# Substitutions in an antibody Fv directed at UPF0434 protein msl4429

The surface that this Fv covers on UPF0434 protein msl4429 combines several strand residues, their neighbouring loops and a long loop near the C-terminus. It presents acidic and basic side chains alongside nonpolar ones and a run of prolines.

Target sequence: MAADGRDGKKIDVDPKLLELLACPLTKGPLAWDPERGELISRVAKLAYPVRDGIPIMLPSEARTLSAEDVLAPPPRLSGPA

Starting Fv: VH: EVQLVESGGGLVQPKGSLKLSCAASGFTFSELSMNWVRQAPGKGLEWVARIKDKRLNYVTYYADSVKDRFTISRDDSQSMLYLQMNNLKTEDTAMYYCVRIRGAYWGQGTSVTVSS VL: DIQMTQSPASLSASVGETVTITCRASGNIGGWLAWFQQKQGKSPQLLVYNADSLKDGVPSRFSGSGSGTQYSLKINSLQPEDFGSYYCQHNYDNLYTFGGGTKLEIK

All structures and changes in binding described here are computed predictions, not measurements. Binder residues carry the prefix VH or VL, and residues without a prefix belong to the target. Numbering is sequential along each chain and follows no antibody scheme. Each trial is made from, and compared with, the parent sequence, meaning the best design up to that point.

## 1. VH A104N and VL W32Y

VH A104 in CDR-H3 has no stable contact with the target, while VL W32 in CDR-L1 lies against A31, I40 and R42. The double substitution scores far below the parent sequence and is dropped. The variant cannot be placed reliably on the target. Tyrosine may cover this patch less well than the broader tryptophan ring, but either substitution could be responsible.

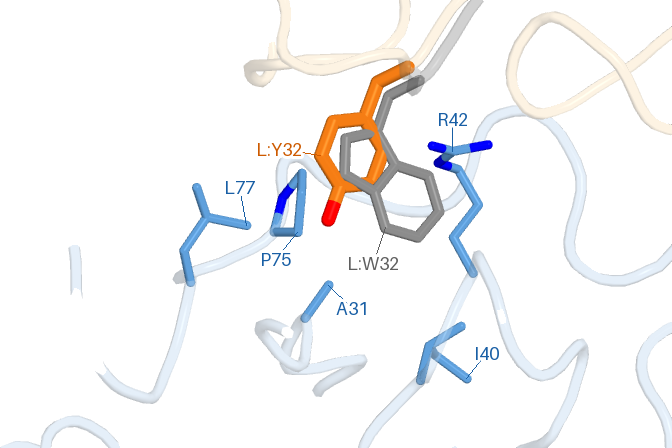
VL W32Y overlaid on the parent pose near A31, I40 and R42, with the old side chain in gray, the new one in orange and target residues in blue. These views use one predicted model apiece and draw its polar contacts as dashes; the description keeps to bonds found in a majority of the models.

## 2. VH I101F and VL D52N

VH I101 in CDR-H3 only grazes V70 and L71, and VL D52 in CDR-L2 forms a salt bridge with K45. The variant is a far poorer predicted binder and is not kept. The pose shifts: VH F101 lies against E35, R36 and E68, VH S33 loses its backbone hydrogen bond to E35, and VL N52 has no lasting contact. Both the bulky ring and the lost charge pair may contribute.

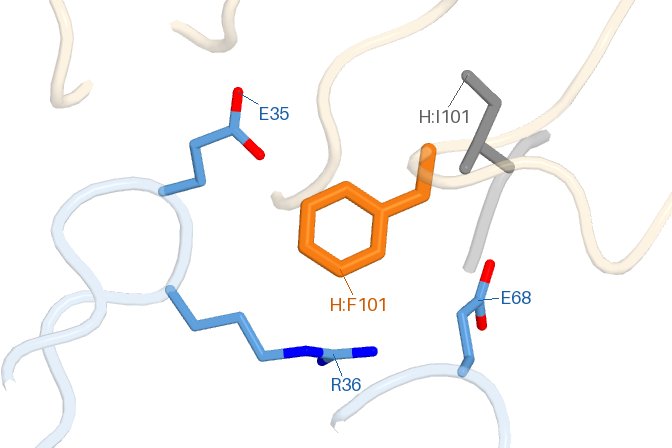
VH I101F near E35, R36 and E68, with the parent Fv overlaid on the new pose.

## 3. VH I101L

VH I101, at the edge of V70 and L71, is exchanged for its isomer leucine. This alone puts the design far below the parent sequence, which stays in place. No dependable pose emerges, and the light original contacts do not explain so large an effect. Isoleucine's particular shape may help to set the conformation of CDR-H3.

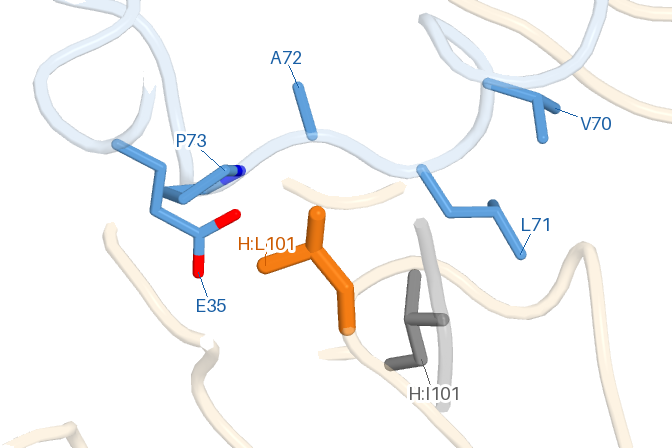
VH I101L overlaid on the parent pose near E35, V70 and L71.

## 4. VH I101Y and VL S53D

Tyrosine replaces VH I101 beside V70 and L71, and aspartate replaces VL S53, a CDR-L2 residue hydrogen-bonded to K45. The result is a far poorer predicted binder, and it is discarded. Its placement on the target is uncertain. Aspartate could in principle pair with K45, so the ring in CDR-H3 is the likelier cause, although the trial does not separate the two.

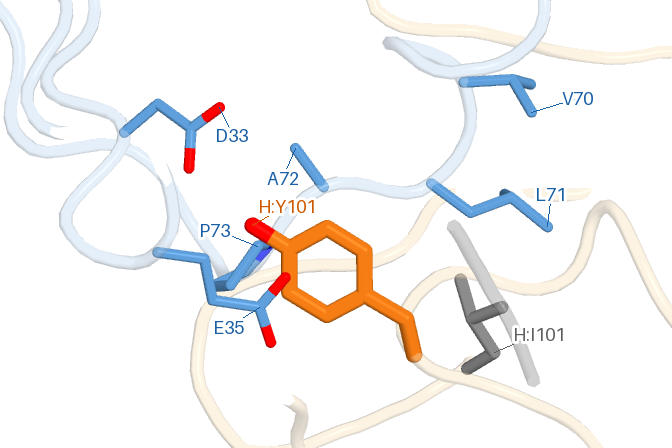
VH I101Y overlaid on the parent pose near D33, E35, V70 and L71.

## 5. VH I101Y and VL G30D

The same tyrosine substitution now accompanies a change at VL G30 in CDR-L1, whose backbone hydrogen-bonds to R42. This pair scores below the parent sequence and is not retained. VL D30 keeps the backbone bond, but the pose shifts, with VH Y101 hydrogen-bonding to R36 and resting against R36 and E68. As in trial 2, VH S33 loses its backbone bond to E35, suggesting that a ring at VH position 101 fits poorly in the original arrangement.

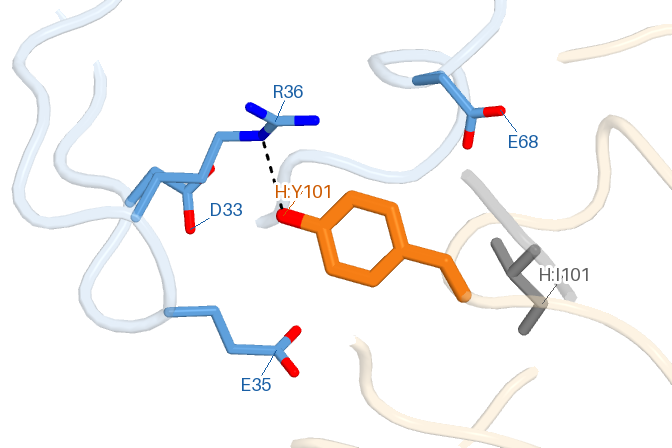
VH I101Y near D33, E35, R36 and E68, with the parent Fv overlaid on the new pose.

## 6. VL N91Q

VL N91 in CDR-L3 sits against L71 and hydrogen-bonds to its backbone. Lengthening it to glutamine gives a far poorer predicted binder, so the asparagine stays. The complex is not modelled with confidence. Because the amide is preserved, the likely problem is reach: an extra methylene could carry it out of hydrogen-bonding position.

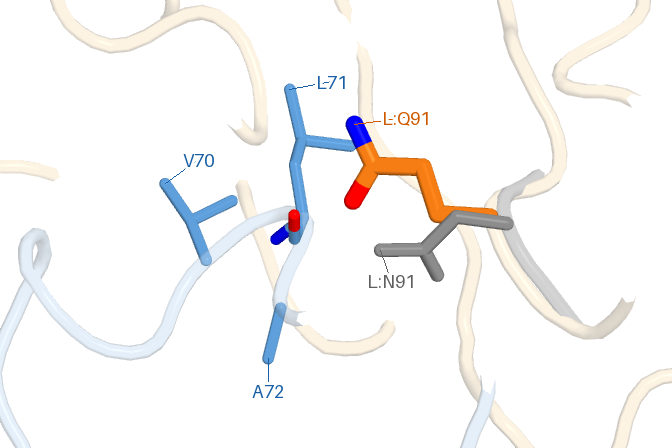
VL N91Q overlaid on the parent pose near V70, L71 and A72.

## 7. VH R102Y

VH R102 in CDR-H3 forms salt bridges with D33, E35 and D69, hydrogen-bonds to the backbone of E68 and lies close to the like-charged R36. With tyrosine here, the design scores far below the parent sequence and is set aside. No reliable pose is found. A neutral ring cannot replace those salt bridges, which probably outweigh any repulsion from R36.

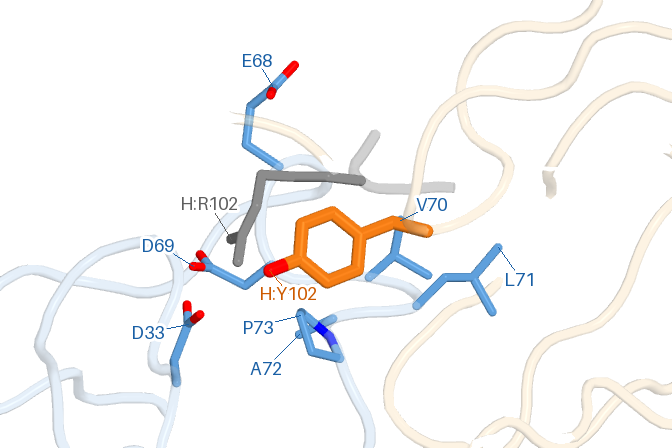
VH R102Y overlaid on the parent pose near D33, E68 and D69.

## 8. VH K54H and VH R55K

In CDR-H2, VH K54 makes no persistent contact, and VH R55 hydrogen-bonds to the backbone of E35. The variant scores above the parent sequence and takes its place. VH H54 brushes G8, VH K55 rests against G8 and E35, and VH D53 and VH L56 also pack against E35. A closer fit of the loop around E35 may explain the gain, which cannot be assigned to either substitution alone.

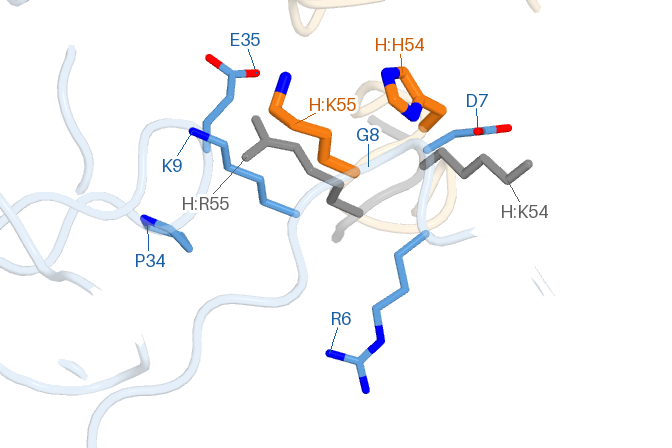
VH K54H and VH R55K near G8, P34 and E35.

## 9. VL Q89E and VL N91D

Two CDR-L3 amides become acids: VL Q89, in slight contact with L71, and VL N91, which hydrogen-bonds to the L71 backbone. This is a poorer predicted binder, and the parent sequence stands. VL E89 has no stable contact, and VL D91 only skims L71 and A72, without the hydrogen bond. Charges are probably costly beside a leucine, and a carboxylate cannot donate a hydrogen bond as an amide can.

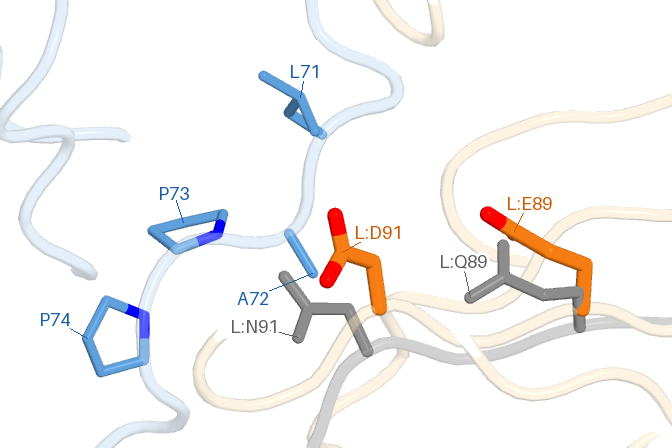
VL Q89E and VL N91D near L71, A72, P73 and P74.

## 10. VH D53E and VL I29Y

VH D53 in CDR-H2 lies against E35 despite their like charges, and VL I29 in CDR-L1 just reaches P75. The pair scores below the parent sequence and is dropped. VH E53 stays near E35, but its packing there is lost, as is that of VH K55 and VH L56. VL Y29 finds no steady partner. Although VH Y105 gains a hydrogen bond to E68, the longer acid may loosen CDR-H2 while preserving the repulsion.

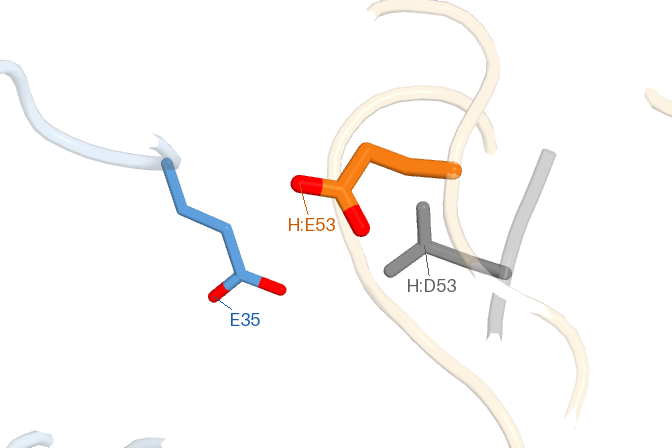
VH D53E beside E35.

## 11. VL A34L and VL Y49F

VL A34 in CDR-L1 lightly contacts V70 and L71, while the framework residue VL Y49 covers S66, A67 and V70. Together the substitutions make a poorer predicted binder, and neither is kept. VL L34 meets V70, and VL F49 adds L65 to the old contacts, but VH D53, VH K55 and VH L56 no longer pack against E35. New contacts here and elsewhere may come at the expense of the CDR-H2 fit.

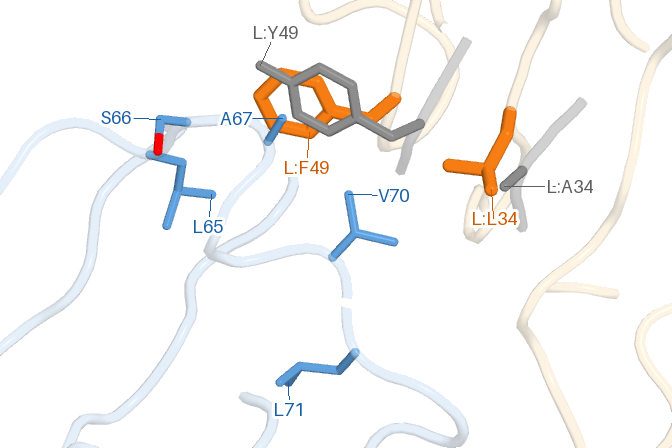
VL A34L and VL Y49F near L65, S66, A67, V70 and L71.

## 12. VL G31W and VL Y92Q

VL G31 in CDR-L1 grazes R42, and VL Y92 in CDR-L3 rests against P74. The variant scores far below the parent sequence and is discarded. Its binding mode is unresolved. Tryptophan may crowd a site that held no side chain, and glutamine gives up the favorable pairing of an aromatic ring with proline. Either could account for the loss.

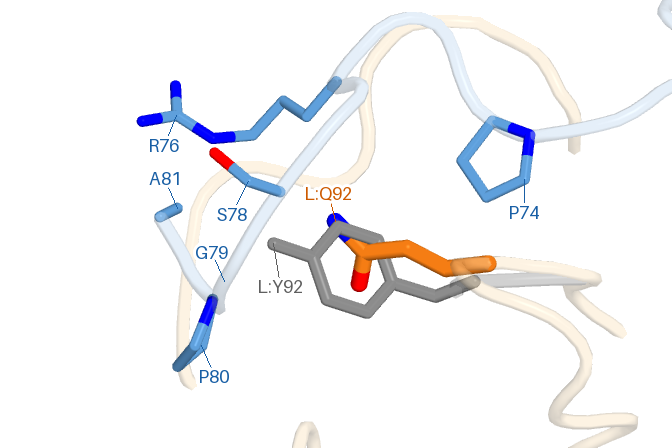
VL Y92Q overlaid on the parent pose near P74, R76 and S78.

## 13. VH I101V and VL D52R

In the current parent sequence, VH I101 packs against L71 and VL D52 pairs with K45. Changing both yields a far poorer predicted binder, which is not carried forward. There is no trustworthy pose to interpret. Arginine would put a positive charge beside K45, and the shorter valine may support CDR-H3 less well than isoleucine.

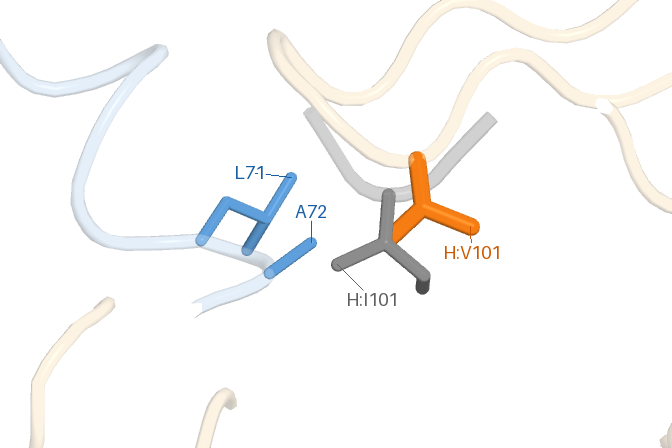
VH I101V near L71 and A72.

## 14. VL Y49V and VL N91F

VL Y49 spans S66, A67 and V70, and VL N91 hydrogen-bonds to the L71 backbone. The design scores far below the parent sequence, so both original residues remain. The new contacts cannot be assigned with confidence. Valine presumably covers less of the target loop, and a phenylalanine side chain cannot supply the hydrogen bond.

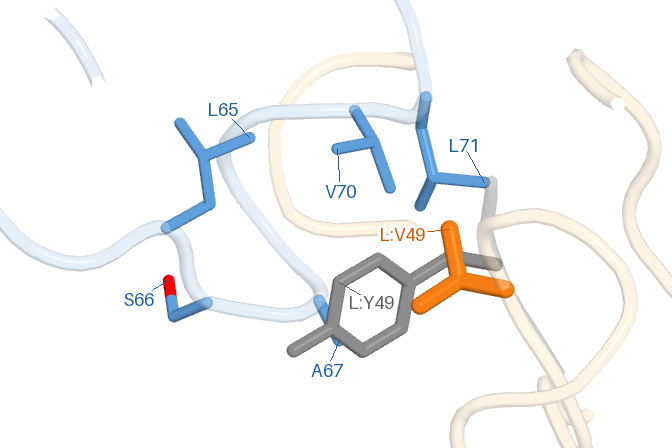
VL Y49V near S66, A67 and V70.

## 15. VL Q89L

VL Q89, in marginal contact with L71, changes to leucine. The variant is a better predicted binder and becomes the parent sequence. VL L89 and VL W32 now pack against L71, while VH I101 ceases to, and VL N50 gains hydrogen bonds to the backbone of D69 and L71. A nonpolar neighbour probably seats L71 better, consistent with the poorer result for the glutamate-containing pair in trial 9.

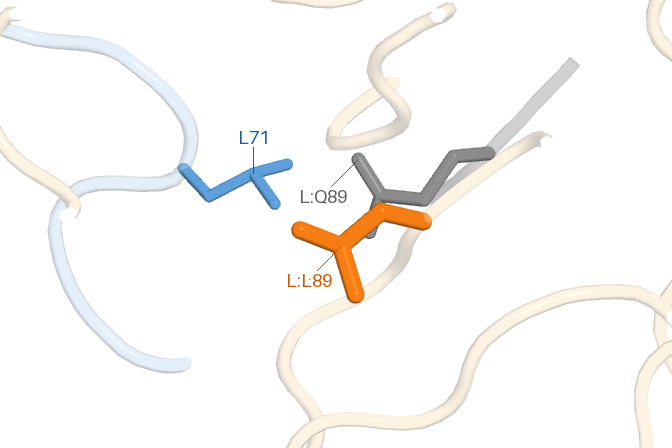
VL Q89L beside L71.

## 16. VH G103Y

VH G103 in CDR-H3 makes a backbone-to-backbone hydrogen bond with A67. The tyrosine variant scores far below the parent sequence and is not adopted. VH Y103 keeps that bond and lies against A67 and E68, but VL W32 loses L71 and VL N50 loses its bonds to the D69 and L71 backbone. The added bulk may disturb how the target loop sits against VL.

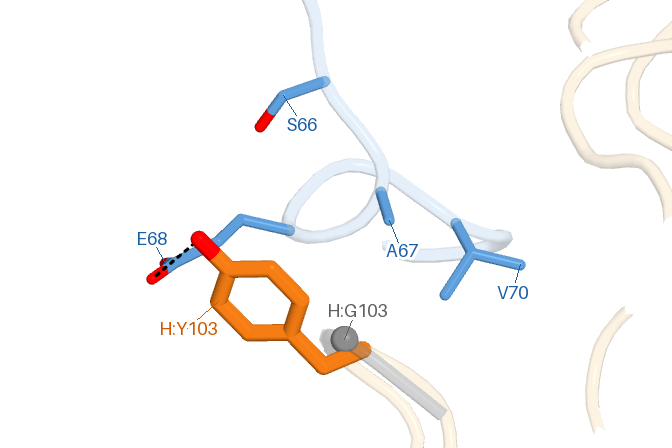
VH G103Y near S66, A67, E68 and V70.

## The resulting design and what the target favors

The best design is that of trial 15, carrying VH K54H, VH R55K and VL Q89L. It is a far better predicted binder than the starting Fv, and its interface is modelled with confidence.

Final Fv: VH: EVQLVESGGGLVQPKGSLKLSCAASGFTFSELSMNWVRQAPGKGLEWVARIKDHKLNYVTYYADSVKDRFTISRDDSQSMLYLQMNNLKTEDTAMYYCVRIRGAYWGQGTSVTVSS VL: DIQMTQSPASLSASVGETVTITCRASGNIGGWLAWFQQKQGKSPQLLVYNADSLKDGVPSRFSGSGSGTQYSLKINSLQPEDFGSYYCLHNYDNLYTFGGGTKLEIK

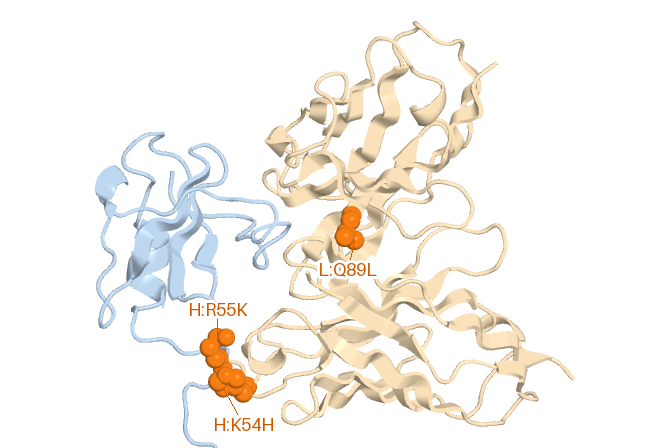
The whole final complex, with the target in pale blue, the Fv in pale orange and the side chains of VH H54, VH K55 and VL L89 as orange spheres.

The predictions favor complementary charges on both sides of the site. VH R102 engages D33, E35 and D69, VH R100 pairs with E68, and the acidic VL D52 meets R42 and K45. E35 is also hydrogen-bonded by VH S33 and flanked by CDR-H2, where VH H54 and VH K55 are favored as a pair.

Around V70 and L71, the preferred surface is nonpolar, with leucine at VL position 89 and the broad rings of VL W32 and VL Y49. The exposed backbone of this target loop takes hydrogen bonds from VL N50, VL N91 and the main chain of VH G103.

The predictions argue against replacing VH I101, exchanging VH R102 for a neutral ring, lengthening VL N91 or adding a large side chain at VH G103. On the less direct evidence of paired substitutions, they also disfavor acids beside L71 and loss of the negative charge at VL D52. Added contacts appear to help only when the fit around E35 and L71 is preserved.